Designing a nanobody against a bacterial ferritin-like protein

The site on this bacterial ferritin-like domain-containing protein poses a problem of mixed chemistry. Its helices carry arginines in one region and acidic side chains in another, with a loop and a small hydrophobic patch between them. A binder has to cover that patch while offering partners to the charges it pulls away from water.

Target sequence: MPAVTPKPVKTSDEAEDMLRFDLENEKETIRNYRRRIKQADELNEFALGEDLREILRDEQDHLNALATALGIDTPDPGIAD

Starting nanobody (VHH), numbered sequentially rather than by an antibody scheme: QVKLQESGGGLVQPGESLTLSCAVSVRDSPPAGQGWYRQAPGKQREMVASITLMGGTRYLDSVKGRFTVSRDNTKNTVKLQMNSLKPEDTAIYYCNAIRIVGDRLTVYWGQGTQVTVSS

This is the structural model for those sequences.
């Protein structure tokens, strides 16, 4: 019976694909936090806004790290309506 | 579904204290933030105190040092301890809860409890 062998992971190509996938996920995560922070400010929920800003700072650092690993400038995720 | 029920309001004399409670009916993750707002007749609703899941708090300047917001360790009740009450604290007090739902915040409100400080 022939066994199905998992495809070996190619280090550079598959690592780059994973980094690009992670980059797009991180951009969406940042957009969501930017939207939530705007909502918190509009609601005068400043303690929650502070918590969200702390998290956003960490996510932006992560975005920069991903861009650096890919050899690109850090993209601006924007803010979703 | 999140349901909120305030209690503990009433009529008091200046300088007295009240404790408001907000029972929060939620069975999954706790709200990201909870708080107390008030609205006096003819005025806009204003934030009085807020507390977050991470323990951060904020207060309206005119109540700092007199009011304390806290969460009960059982995780189903948010309280507002109101000390040194003044006639200007007279209002309907509302609790809220804020949950992260998708890409946005969703706000839930209680029905309010009346606090009256006689003048």
């Amino acid at each position: 019976m022939p066994a199905v062998t998992p495809k070996p992971v190619k280090t550079s190509d598959e690592a780059e694909d994973m980094l690009r996938f992670d980059l797009e996920n991180e951009k969406e995560t940042i957009r969501n936090y930017r939207r939530r922070i705007k909502q918190a400010d509009e609601l005068n929920e400043f303690a929650l806004g502070e918590d969200l800003r702390e998290i956003l700072r960490d996510e932006q650092d992560h975005l920069n790290a991903l861009a650096t690993a890919l050899g690109i400038d850090t993209p601006d995720p924007g803010i979703a309506d | 579904q999140v349901k909120l029920q305030e209690s503990g309001g009433g009529l008091v004399q200046p300088g007295e204290s009240l404790t408001l409670s907000c029972a929060v009916s939620v069975r999954d993750s706790p709200p990201a933030g909870q708080g107390w707002y008030r609205q006096a007749p003819g005025k806009q609703r204003e934030m009085v105190a807020s507390i977050t899941l991470m323990g951060g708090t904020r207060y309206l300047d005119s109540v700092k040092g007199r009011f304390t917001v806290s969460r009960d360790n059982t995780k189903n009740t948010v309280k507002l301890q109101m000390n040194s009450l003044k006639p200007e604290d007279t209002a309907i007090y509302y609790c809220n809860a804020i949950r992260i739902v998708g890409d946005r915040l969703t706000v839930y409100w209680g029905q309010g409890t009346q606090v009256t400080v006689s003048s």

All structures and outcomes here come from prediction, not measurement, and real binding may differ.

At the start, the binder's CDR3 loop lies along the target's Asn32, Arg35, Arg36 and Gln39 and also reaches Leu48. CDR2 covers the target's Phe46 to Asp51, while the binder's Tyr37 and Asn96 hydrogen-bond to the target's Glu45. Each trial edits the running best, initially this design, and is compared with it.

Trial 1. D103N, in CDR3, ranks far lower. The binder's Asp103 rests against the target's Asn32 and forms a salt bridge with Arg35. Asparagine keeps the shape but drops the charge, and the variant has no reliable docked position. In this design, that charge pairing may help hold the loop.

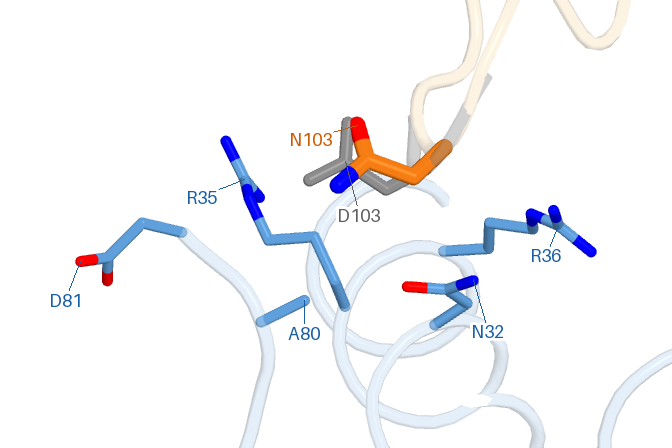
D103N near the target's Asn32, Arg35 and Arg36, with the old side chain gray, the new one orange and target residues blue. The close-ups each come from a single predicted structure, whose polar contacts are dashed; the discussion ignores those that don't recur across predictions.

Trial 2. With I100L in CDR3, computed binding goes down sharply. The binder's Ile100 lies against the target's Arg36, whereas the leucine variant cannot be placed with confidence. These residues are isomers, so shape probably matters: isoleucine branches nearer the backbone and restricts it more.

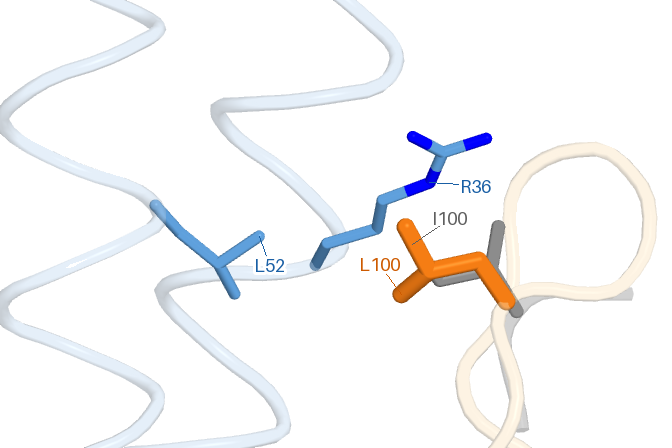
I100L beside the target's Arg36 and Leu52.

Trial 3. A32E in CDR1, M54R in CDR2 and R104N in CDR3 together rank higher and are carried forward. The binder's position 32 only grazes the target's Leu48, before and after. Arg54 keeps methionine's contact with the target's Asp51, reaches Ile55 and forms a salt bridge with Glu54. The binder's Asn104 adds a hydrogen bond to Gln39, and Asp103 gains one to Asn32. Adding positive charge near acids and removing it near arginines both make sense, but no single edit can be credited.

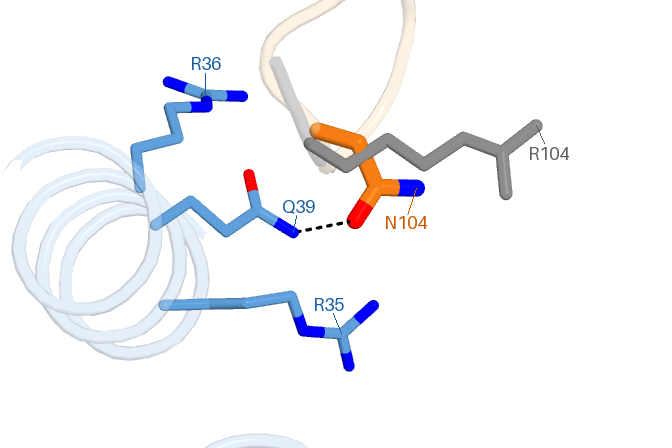
R104N with the target's Arg35, Arg36 and Gln39.

Trial 4. I98F, in CDR3, ranks far lower. The binder's Ile98 sits against the target's Glu45 and Leu48, in the middle of the site. With phenylalanine the docking becomes uncertain, perhaps because a rigid ring cannot fit there.

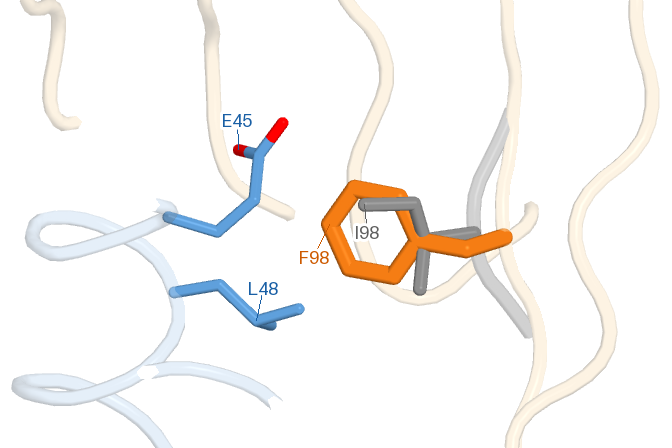
I98F, overlaid on the earlier design's pose, by the target's Glu45 and Leu48.

Trial 5. Combining R54Q, G102D and N104D sends computed binding steeply down. No dependable complex emerges. The edits remove the charge that pairs with the target's Glu54, replace a flexible glycine whose backbone bonds to Arg36, and put an acid beside Gln39. Any of these could be responsible.

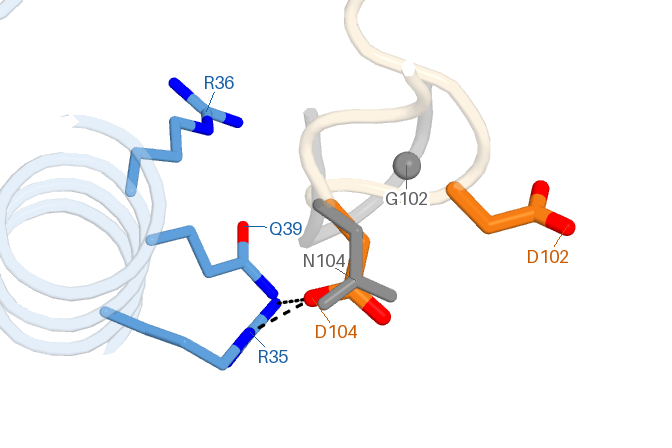
N104D and G102D near the target's Arg35, Arg36 and Gln39.

Trial 6. I100L, now in the design from trial 3, ranks lower. Leucine still touches the target's Arg36, but the binder's Gly102 loses its backbone bond to that residue, and Asp103 loses its hydrogen bond to Asn32 and salt bridge with Arg35. New links, from the binder's Arg58 to Glu50 and Asp103's backbone to Gln39, apparently do not compensate. The swap seems to shift the loop.

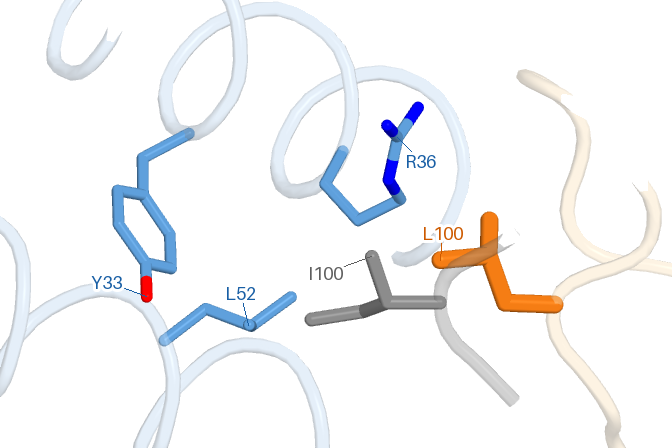
I100L among the target's Tyr33, Arg36 and Leu52.

Trial 7. For I98Y, computed binding goes far down. Isoleucine's packing against the target's Glu45 and Leu48 gives way to an uncertain placement. Tyrosine's hydroxyl offers no rescue, which suggests that aromatic bulk is the shared problem with phenylalanine.

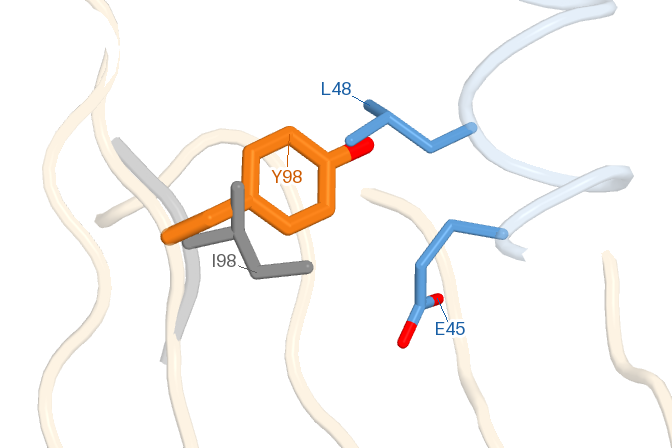
I98Y, superimposed on the earlier design's pose, with the target's Glu45 and Leu48.

Trial 8. S50G, in CDR2, ranks much lower. The binder's Ser50 only brushes the target's Glu45 and Ala47, yet the glycine variant finds no convincing fit. Such light contact does not explain the loss, though glycine might loosen the strand supporting CDR2.

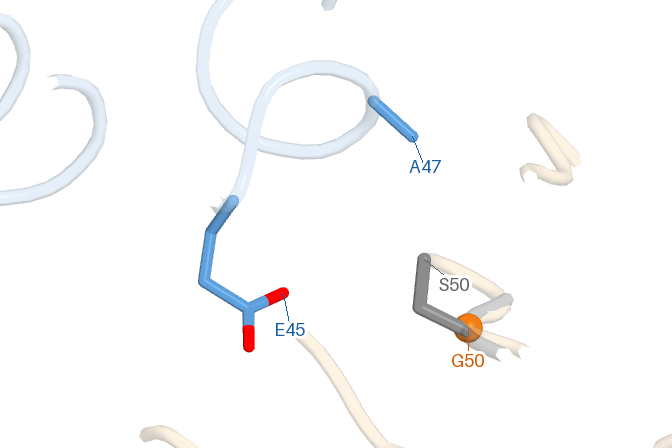
S50G next to the target's Glu45 and Ala47.

Trial 9. T52D in CDR2, with N104E and L105E in CDR3, ranks far lower. The predicted complex is unreliable. The binder's Thr52 normally bonds to the target's Asp51, which an aspartate would probably repel. Glu104 replaces a hydrogen-bonding partner of Gln39, and Glu105 puts charge where leucine packs against the target's Arg36, Gln39 and Ala40. Their separate effects are unknown.

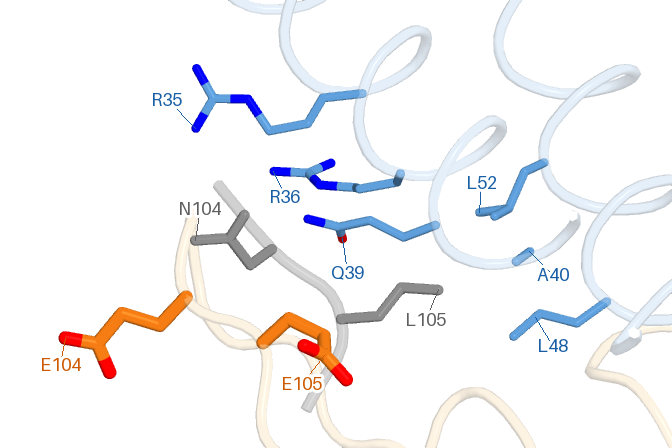
L105E and N104E, laid onto the earlier design's pose, near the target's Arg35, Arg36, Gln39 and Ala40.

Trial 10. On its own, T52N drives computed binding far down. The binder's Thr52 both hydrogen-bonds to the target's Asp51 and packs against Ala47 and Leu48. Asparagine is uncharged, yet its docking is also uncertain, so threonine's compact pairing of hydroxyl and methyl probably matters beyond charge.

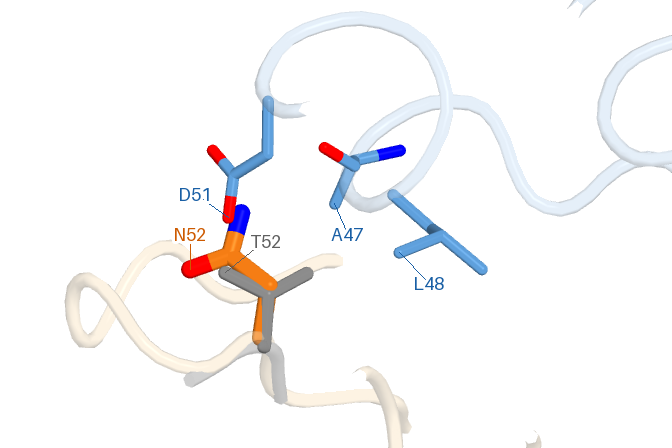
T52N, overlaid on the earlier design's pose, by the target's Ala47, Leu48 and Asp51.

Trial 11. G56R, in CDR2, ranks far higher and joins the running best. Glycine hardly reaches the target's Ala47. Arginine lies along Ala47 and Glu50 and forms salt bridges with Asp51 and Glu54, while the binder's Arg54 gains a backbone hydrogen bond to Asp51. A long, positive side chain appears well matched to this acidic helix face.

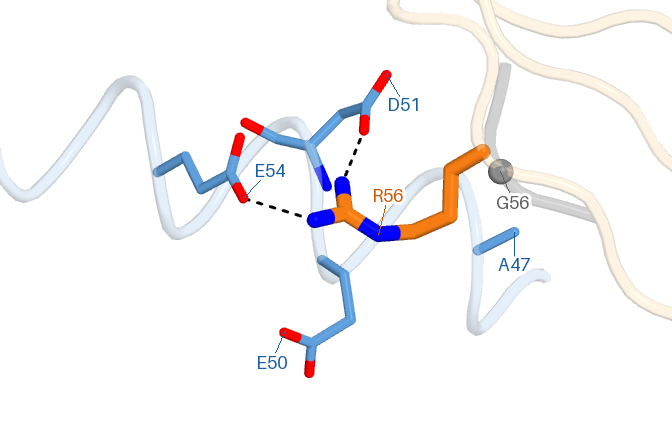
G56R with the target's Ala47, Glu50, Asp51 and Glu54.

Trial 12. When I100L is made in this new running best, computed binding goes down. Contact with the target's Arg36 remains, and the binder's Glu32 and Leu105 now pack against Leu48. However, hydrogen bonds disappear from the binder's Arg54 to Asp51, Gly102 to Arg36 and Asp103 to Asn32. Leucine again seems to unsettle its neighbours.

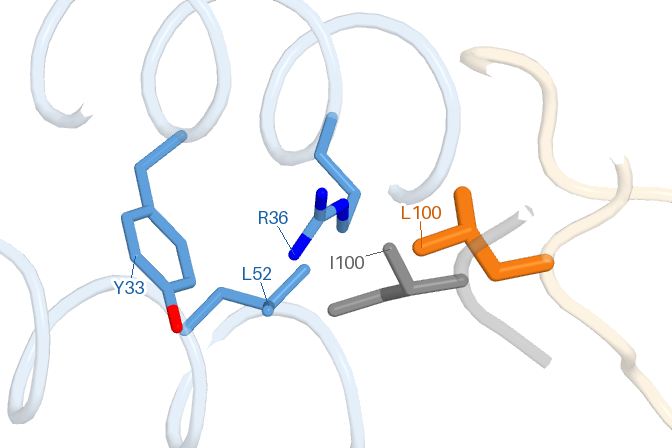
I100L beside the target's Tyr33, Arg36 and Leu52.

Trial 13. The CDR2 pair R54Y and R58V ranks lower. The binder's Tyr54 merely skims the target's Asp51, giving up arginine's backbone bond there, its Ile55 contact and its salt bridge with Glu54. Val58 keeps contact with Ala47 but loses Phe46. Elsewhere some packing is gained, while the binder's Asp103 loses a backbone bond to Arg36. The lost charge pairing is a plausible cause, though neither edit is isolated.

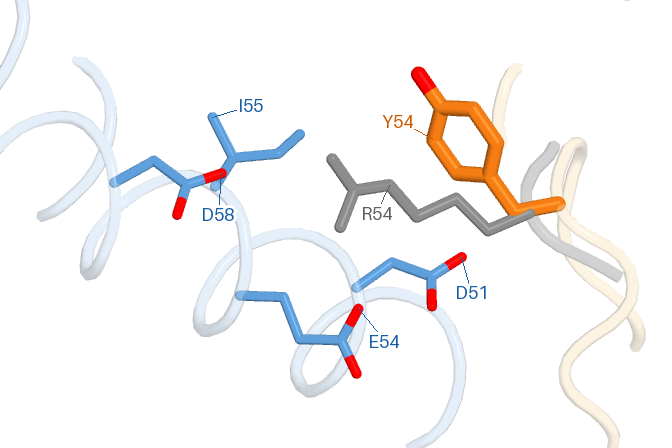
R54Y near the target's Asp51, Glu54, Ile55 and Asp58.

Trial 14. With R58Q and D103N, computed binding goes up, and both edits are kept. The binder's Gln58 still packs against the target's Phe46 and adds hydrogen bonds to the backbone of Asn44, Phe46 and Ala47. Asn103 keeps the hydrogen bond to Asn32, loses a backbone bond to Arg36 and removes a negative charge near the target's Glu28. The binder's Asn104 also gains a bond to Arg35, and Met47 packs against Glu45. Unlike in trial 1, Asp103 has no salt bridge to lose here, which may explain the contrast, although Gln58 could account for the gain.

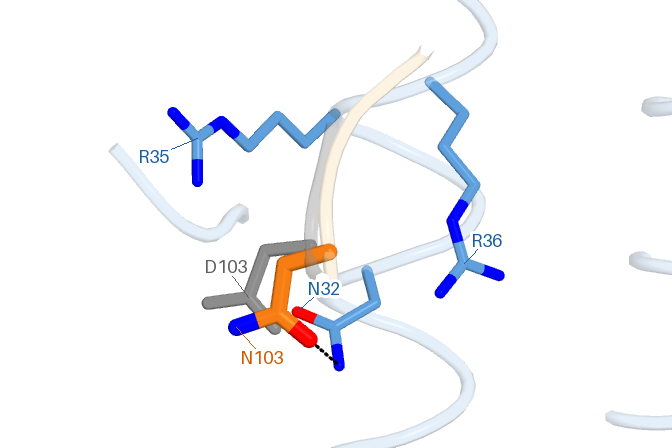
D103N with the target's Asn32, Arg35 and Arg36.

Trial 15. G33W in CDR1 plus L53S in CDR2 ranks far lower. Where glycine scarcely meets the target's Leu48, tryptophan packs against it and Glu45 and hydrogen-bonds to Glu45. The binder's position 53 stays at the fringe of Asp51, and its Met47 loses contact with Glu45. These contacts do not explain so large a drop; either edit might strain the binder's loops.

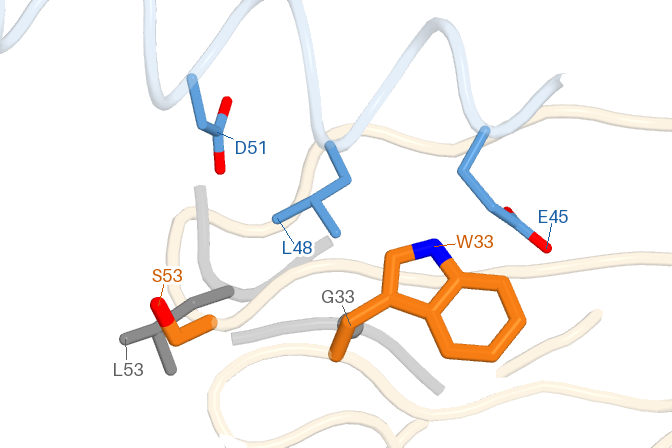
G33W and L53S near the target's Glu45, Leu48 and Asp51.

Trial 16. I100W takes computed binding down. Tryptophan extends the contact from the target's Arg36 to Gln39, and the binder's Glu32 packs against Leu48. However, Asn103 trades its bond to the target's Asn32 for one to Arg35, and the backbone bonds from the binder's Gly102 to Arg36 and Arg54 to Asp51 vanish. As with leucine, the loop seems displaced.

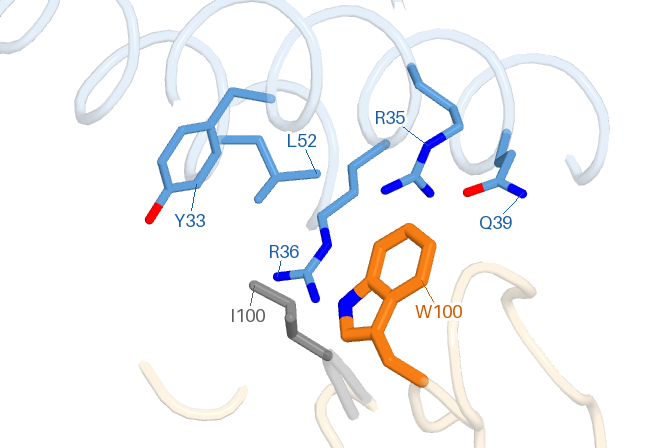
I100W among the target's Tyr33, Arg35, Arg36, Gln39 and Leu52.

The best design overall comes from trial 14 and carries A32E, M54R, G56R, R58Q, D103N and R104N. It ranks far higher than the start, and its interface is predicted with confidence.

Final sequence: QVKLQESGGGLVQPGESLTLSCAVSVRDSPPEGQGWYRQAPGKQREMVASITLRGRTQYLDSVKGRFTVSRDNTKNTVKLQMNSLKPEDTAIYYCNAIRIVGNNLTVYWGQGTQVTVSS

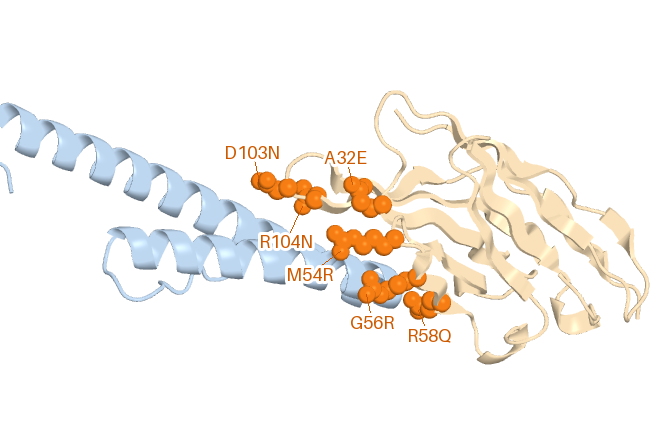
The final complex, with the target pale blue, the binder pale orange and side chains that differ from the start as orange spheres.

Against the target's acidic Asp51 and Glu54, the predictions favor arginine at binder position 56, the clearest single gain, and less certainly at 54. In the middle, they favor the binder's compact Thr52 and Ile98 against Leu48, with Tyr37 and Ser50 bonding to Glu45 and Gln58 to the nearby target backbone. Along the target's arginine-bearing helix, they favor Ile100 and Leu105 for packing, Gly102 for its backbone bond, and neutral amides at 103 and 104, though the choice at 103 depends on the rest of the design.

They disfavor aromatic rings at binder position 98, leucine or tryptophan at 100, glycine at 50 and asparagine at 52. Adding acids to CDR3 also fares poorly, though only combinations were tried. Extra contact area is not enough: the predictions favor side chains that fit while preserving the hydrogen bonds around them.